Redesigning a minibinder against a SUI1 domain-containing protein

The target is a SUI1 domain-containing protein with the sequence: MKNNDWKDRLGVMYSTNPDFQYNTGNEEEEDTLPKEKQQLRISLDKRNRGGKAVTLVTGFRGTTEDMEALGKFLKVKCGVGGSAKDGEIIVQGDLRQKVLEILQKEGYVKSRII

The starting minibinder has the sequence: SFDYAKAMRKKIEVVEEEDLDPYDRVDLLDLAFNLLVDAYDNRKYISEEEFKEFENAYDEFERKFYEKYQ

A model of the two together, with the target as the first chain:
């Protein structure tokens, strides 16, 4: 049995405007750079989210699909939520060192904490 | 106006009712995080009482989620 019915019960789908996006969307995206050429930057954002810090990963060069896949991979490895859009990956919590270690292990060797 | 606390409590129900795999766990965490961000972005339009109720619901969501999947 598929678990996706819980998303339907939450009303997660974009009932307000998903059809509009599909009718007009054409996207041209750059090719994703090889991992070793990505210059990912890892920083802490303490902005007011109820005192909840987030780890930001910026500098990804590539398709939105590949950025979202990287974001999902980091979140699964860390066991936390976040987001991935507009060239930014957000991971809940102060996980800067863990994210750096994961990225370096995966071949993103130019990653740095800033 | 939008009821942030009710929306968060529905996510608590999902934690209680479903047995999520790691990928679906992240999807639920993302929904809760995005709701938190939206509530803070709209903080000025939410009464102190309503916002406190929402914060309590978010904290309960985190507690139950990580008790279950820790």
């Amino acid at each position: 049995m598929k678990n996706n019915d819980w998303k339907d019960r939450l009303g997660v789908m974009y009932s307000t405007n998903p059809d509009f996006q599909y009718n007009t969307g054409n996207e041209e995206e750059e090719d994703t750079l090889p991992k070793e050429k990505q210059q990912l930057r890892i920083s802490l954002d303490k902005r007011n989210r109820g005192g909840k810090a987030v780890t930001l990963v910026t500098g990804f060069r590539g398709t939105t699909e590949d950025m979202e896949a990287l974001g999902k991979f980091l979140k699964v490895k860390c066991g936390v939520g976040g987001s991935a859009k507009d060239g930014e990956i957000i991971v809940q919590g102060d996980l800067r060192q863990k994210v750096l270690e994961i990225l370096q292990k995966e071949g993103y060797v130019k990653s740095r904490i800033i | 106006s939008f009821d942030y606390a009710k929306a968060m409590r529905k996510k608590i129900e999902v934690v209680e009712e479903e047995d999520l795999d790691p990928y679906d766990r992240v999807d639920l965490l993302d929904l809760a995080f995005n709701l938190l961000v939206d509530a803070y972005d709209n903080r000025k339009y939410i009464s102190e009482e309503e916002f406190k109720e929402f914060e309590n619901a978010y904290d309960e969501f985190e507690r139950k989620f990580y008790e279950k999947y820790q």

All structures and outcomes here are computed rather than measured, with each effect on binding judged by how a model scores the interface.

The first candidate combines L28->I, L29->H and Y40->N in the binder's second helix. In the starting design, which is the initial baseline, L28 rests on target W6, L29 on target V80 and G81, and Y40 on target N48, R49 and G50. Predicted binding is essentially unchanged, and the mutations are not kept. I28 and H29 preserve the old contacts, while H29 and N40 add hydrogen bonds to the target backbone at G81 and G50, respectively. Extra hydrogen bonds need not pay, perhaps because polar groups must give up water to form them.

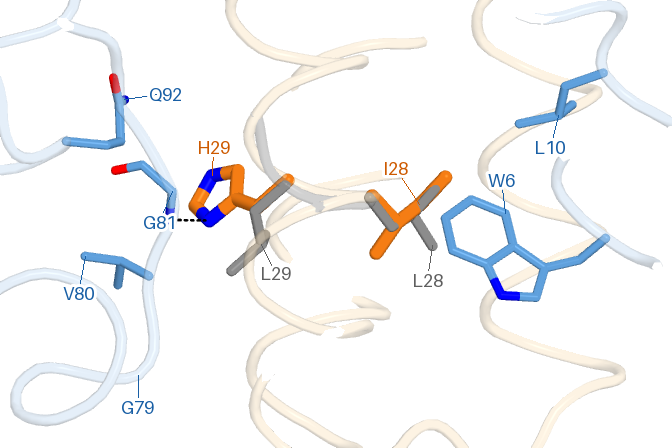
L29->H and L28->I near target W6, V80, G81 and Q92, with old side chains in gray, new ones in orange and target residues in blue. Dashes in these pictures mark polar contacts in a single prediction; the text goes by what most predictions agree on, which may be fewer bonds.

The next candidate carries Y23->M, D30->Y and D59->S. In the second helix, Y23 lies against target K72 and V76, and D30 forms a salt bridge with target K75 and a hydrogen bond to the backbone of target G82. D59, in the third helix, pairs with target K52. The result is a large predicted loss. The model no longer places the binder reliably. Removing two acidic partners of target lysines is a plausible cause, though the three effects cannot be separated.

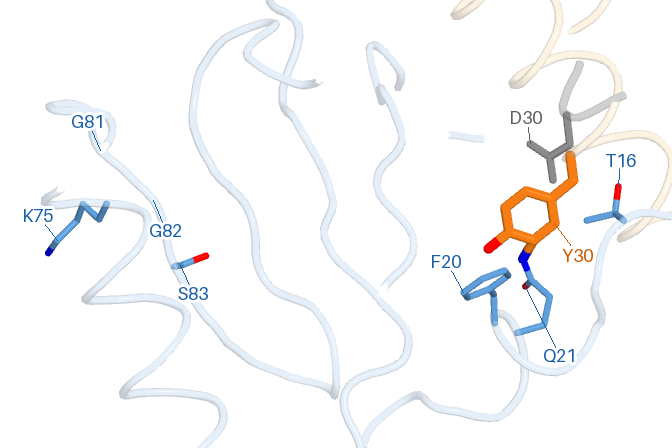
D30->Y beside target K75, G81, G82 and S83.

D27->E lengthens a second-helix aspartate that touches target W6 and forms salt bridges with target K7 and K72. Predicted binding is weaker. No dependable structure emerges, but since the charge is conserved, the shorter side chain probably fits better between the two lysines.

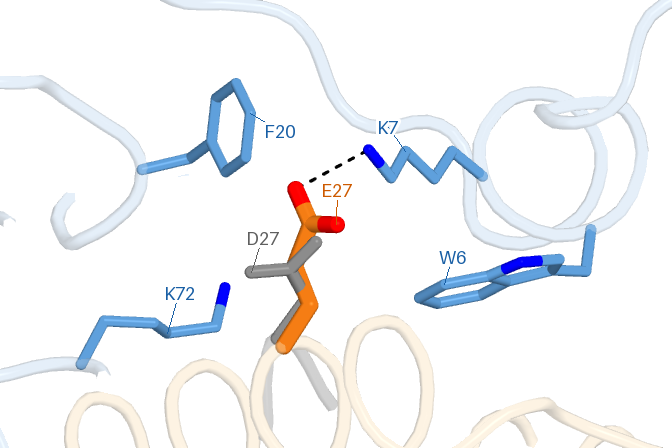
D27->E with target W6, K7 and K72.

Y23->E puts an acid in place of the ring that lies on target K72 and V76. This candidate is level with the baseline by the score and is not adopted. E23 still touches target K72, leaves V76 and gains a salt bridge with target K2, so an electrostatic gain may offset the lost packing.

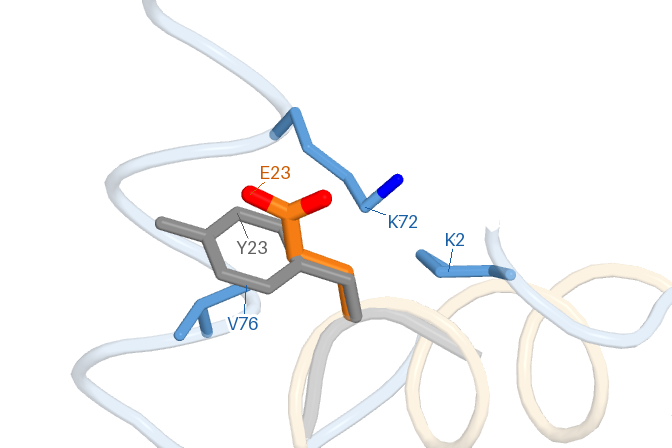
Y23->E with target K2, K72 and V76.

F33->S removes a second-helix ring that nestles among target R49, V54, G82, I90 and Q92. The candidate is a poorer predicted binder. Its position on the target is uncertain, but a small, polar serine would presumably leave the nonpolar surface of target V54 and I90 uncovered.

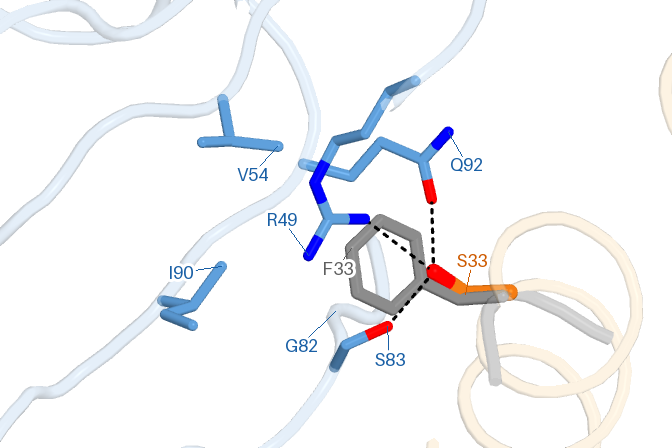
F33->S among target R49, V54, G82, I90 and Q92.

D30->N neutralizes the aspartate that engages target K75 and the backbone of target G82. A predicted loss follows, and the binding mode becomes unclear. Asparagine has nearly the same size and can still form hydrogen bonds, which suggests that the negative charge itself matters here.

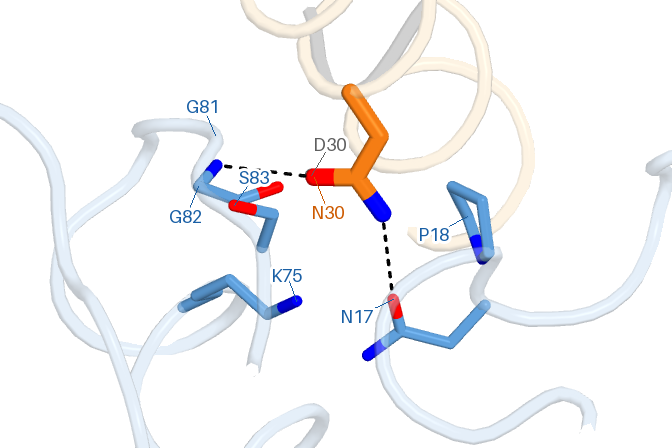
D30->N near target K75, G81, G82 and S83.

Y23->L exchanges the tyrosine on target K72 and V76 for an aliphatic side chain. By the score, this candidate is inferior. There are no trustworthy contacts to explain why. Since glutamate is tolerated, one reading is that this lysine-rich spot suits a side chain with a polar end better than a purely hydrophobic one.

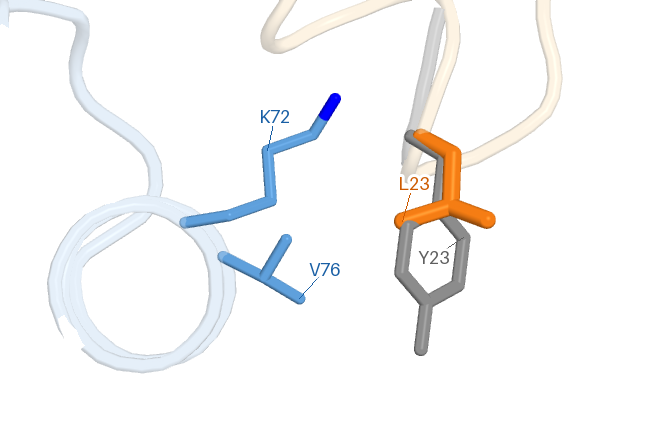
Y23->L beside target K72 and V76.

Another candidate joins V26->W, F33->S and E55->R. In the second helix, V26 sits against target K72, K75 and V76, and F33 covers target V54 and I90, while E55 in the third helix has no consistent partner. Predicted binding is much weaker, with no well-defined complex. The loss exceeds that from F33->S alone, so a bulky tryptophan or an added positive charge near this basic surface probably does further harm.

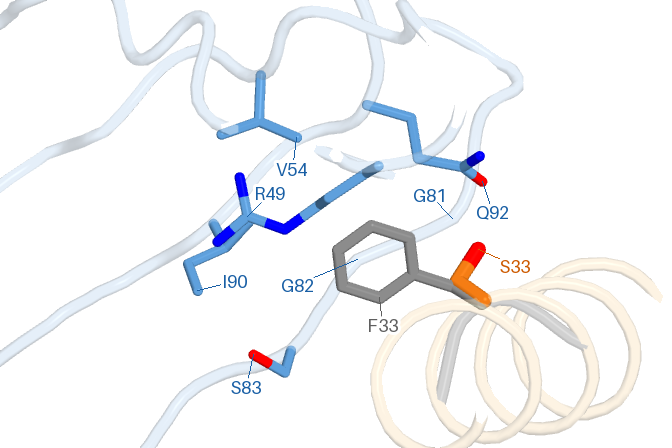
F33->S, with the variant laid onto the baseline's pose, near target R49, V54, I90 and Q92.

E18->D, Y23->F and D30->E each swap a residue for a close relative. E18, in the loop after the first helix, touches target W6 and pairs with target R9, close to the like charge of target D5. Y23 contacts target K72 and V76, and D30 holds target K75 and G82. Together the mutations make a poorer predicted binder, which the model cannot dock with confidence. Every charge is retained, so altered reach or the missing tyrosine hydroxyl may be responsible.

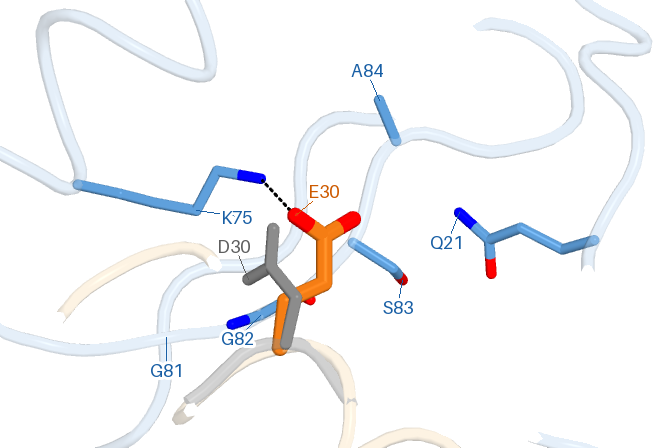
D30->E with target K75, G81, G82 and S83.

L28->F enlarges a second-helix residue that leans on target W6. Predicted binding weakens. The new arrangement is unresolved, but isoleucine preserved this contact in the first candidate, so the space may accept an aliphatic side chain more readily than a rigid ring.

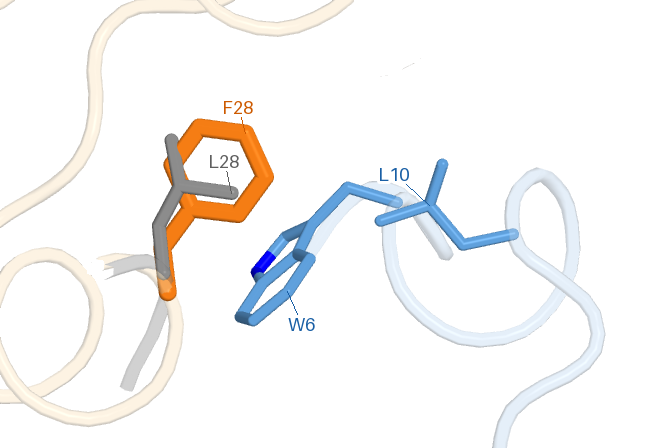
L28->F next to target W6 and L10.

E18->L, F33->Q and E62->D are tried together. E18 contacts target W6 and R9, F33 occupies the patch around target V54 and I90, and E62 in the third helix only grazes target K52 and Q92. The candidate is far inferior by the score and finds no convincing placement. Losing both a salt bridge and the aromatic packing is a likely explanation, although no single mutation can be blamed.

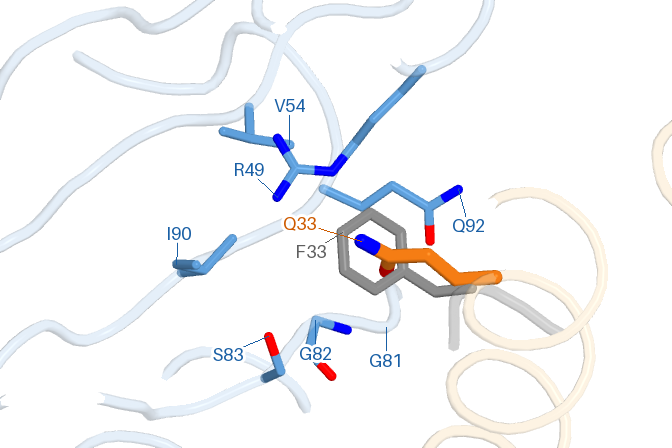
F33->Q among target R49, V54, I90 and Q92.

D30->L places a hydrocarbon where aspartate meets target K75 and the backbone of target G82. The predicted loss is large. The modelled complex is too uncertain to inspect, but leucine can make neither the salt bridge nor the side-chain hydrogen bond. Asparagine, which remains polar, costs less, so both interactions appear to count.

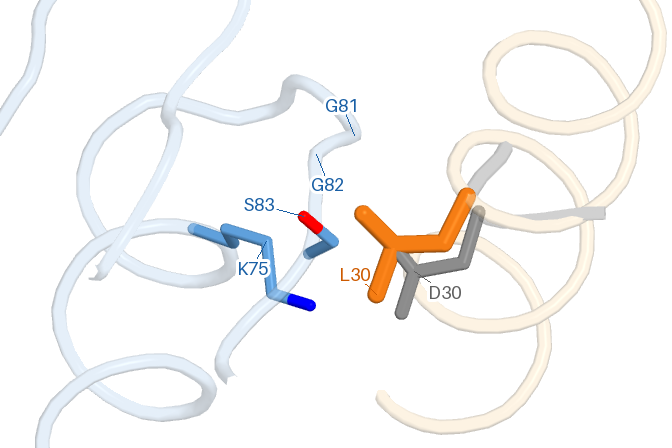
D30->L, with the variant laid onto the baseline's pose, beside target K75, G81, G82 and S83.

Y66->E replaces a third-helix tyrosine that hydrogen bonds to the backbone of target G79. Predicted binding stays about the same, and the starting design remains the baseline. E66 has no lasting contact, while elsewhere binder F2 reaches target P18, and binder K11 and L31 reach target D19. The lost hydrogen bond seems either dispensable or compensated.

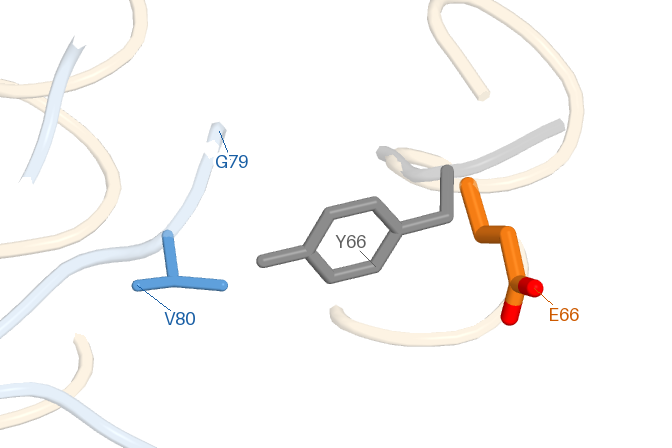
Y66->E near target G79 and V80.

Y40->T shortens the second-helix residue lying along the target loop of N48, R49 and G50. Predicted binding is much stronger, and this candidate becomes the baseline. T40 touches target R49 and G50 and hydrogen bonds to the G50 backbone. Elsewhere, binder E62 gains a hydrogen bond to target Q92, and binder E18 is no longer close to target D5. Threonine may let the helix settle better against the loop. However, the first candidate, with N40, made both of these hydrogen bonds without a gain, so the contacts do not fully explain the result.

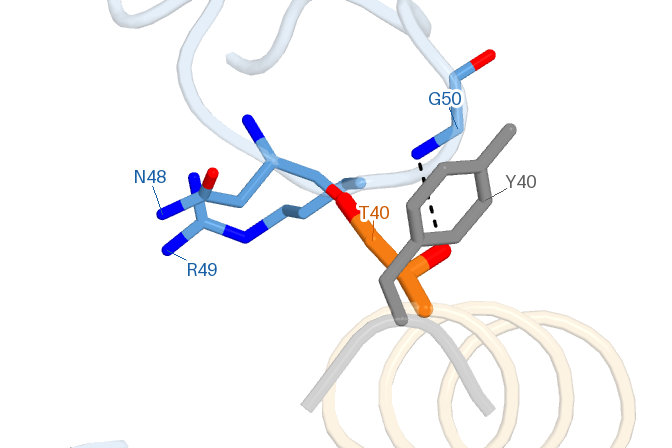
Y40->T against target N48, R49 and G50.

L36->Q, a helical turn away, alters a leucine that in this baseline presses against target R49 and K52. The candidate is a better predicted binder, and the mutation is carried forward with T40. Q36 only brushes those two residues, and binder E62 gains a salt bridge with target K52. Binder V37 and T40 lose contact with target R49, and T40 gives up its backbone hydrogen bond. A polar amide may suit these charged neighbors better than leucine does, even with less packing.

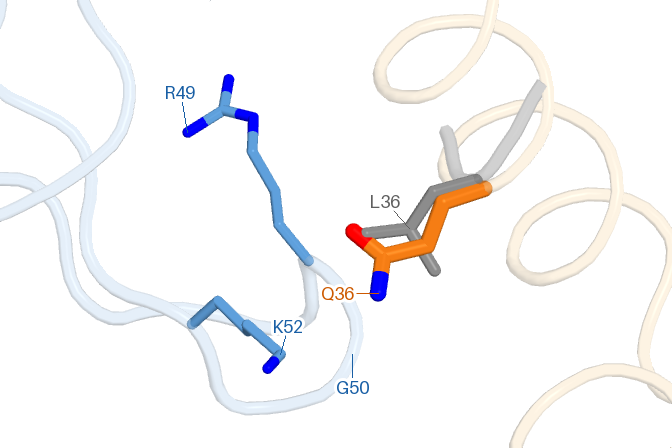
L36->Q with target R49, G50 and K52.

The next candidate combines K11->F, T40->Y and K44->E. K11, in the first helix, touches target L10 and pairs with target D19. T40 now rests on target N48, and K44, further along the second helix, has no regular partner. The combination brings a predicted gain and becomes the baseline. F11 lies on target L10 and M13, the restored Y40 contacts target R49 and G50 and hydrogen bonds to target K52, and E44 stays free. Binder Q36 now hydrogen bonds to target R49, and binder L31 shifts from target W6 and V12 to Y14. Hydrophobic packing at F11, the new hydrogen bonds and a more negative binder could each contribute, but none is tested alone. Tyrosine's return suggests that the preference at position 40 may depend on its neighbors.

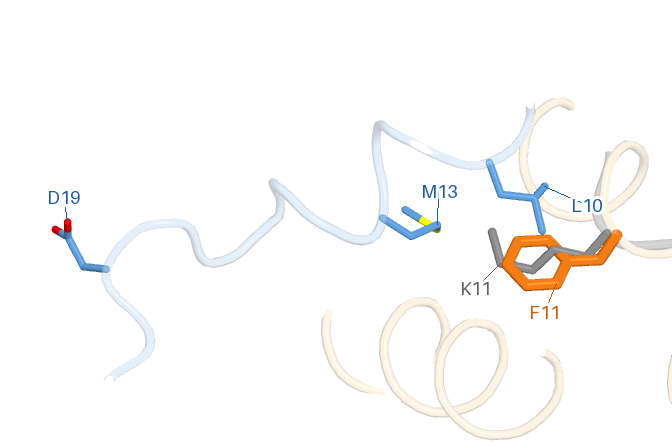
K11->F near target L10, M13 and D19.

F2->K, F33->L and Y40->L replace three aromatic residues. F2, in the binder's N-terminal loop, touches target M13, F33 fills the patch around target V54 and I90, and Y40 engages target R49, G50 and K52. This is a much poorer predicted binder, and the baseline stands. Binder K2 and L40 make no persistent contacts, L33 reaches only target G81 and Q92, and binder Q36 loses its hydrogen bond to target R49. The loss of packing at all three positions probably explains the drop, in unknown shares.

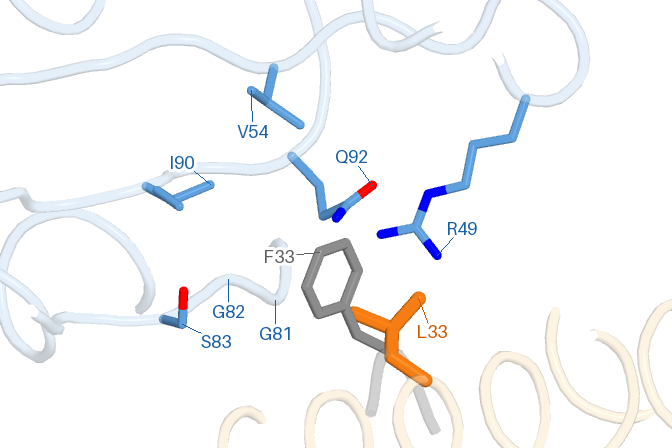
F33->L among target R49, V54, G81, I90 and Q92.

The best design overall carries K11->F, L36->Q and K44->E, with position 40 back at tyrosine. Its interface is modelled with confidence, and its predicted binding is much stronger than that of the starting design.

Its sequence is: SFDYAKAMRKFIEVVEEEDLDPYDRVDLLDLAFNLQVDAYDNREYISEEEFKEFENAYDEFERKFYEKYQ

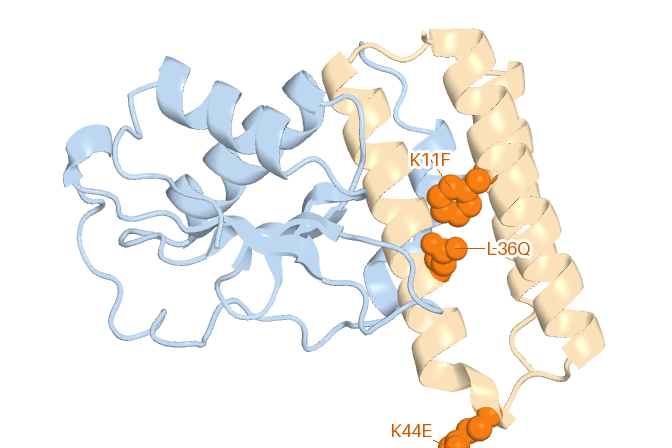
The whole final complex, with the target in pale blue, the binder in pale orange and the side chains that differ from the start as orange spheres.

Against this target, the predictions favor a binder whose second helix carries the interface with short acids and an aromatic anchor. They favor aspartate at binder position 27, between target K7 and K72, aspartate at 30, for target K75 and the G82 backbone, and phenylalanine at 33, over target V54 and I90. An aliphatic residue suits binder position 28 beside target W6, tyrosine or glutamate suits 23, and glutamine is preferred to leucine at 36, at least alongside T40. The best design also sets binder F11 on target L10 and M13 and binder E17 and E18 against target R9, although these are not tested singly. Binder position 40 can be threonine or tyrosine, depending on context, and 66 tolerates the loss of its hydrogen bond.

The changes to avoid, by the same predictions, are lengthening binder D27, removing the charge of D30, giving up the ring of F33, and placing phenylalanine at 28 or leucine at 23.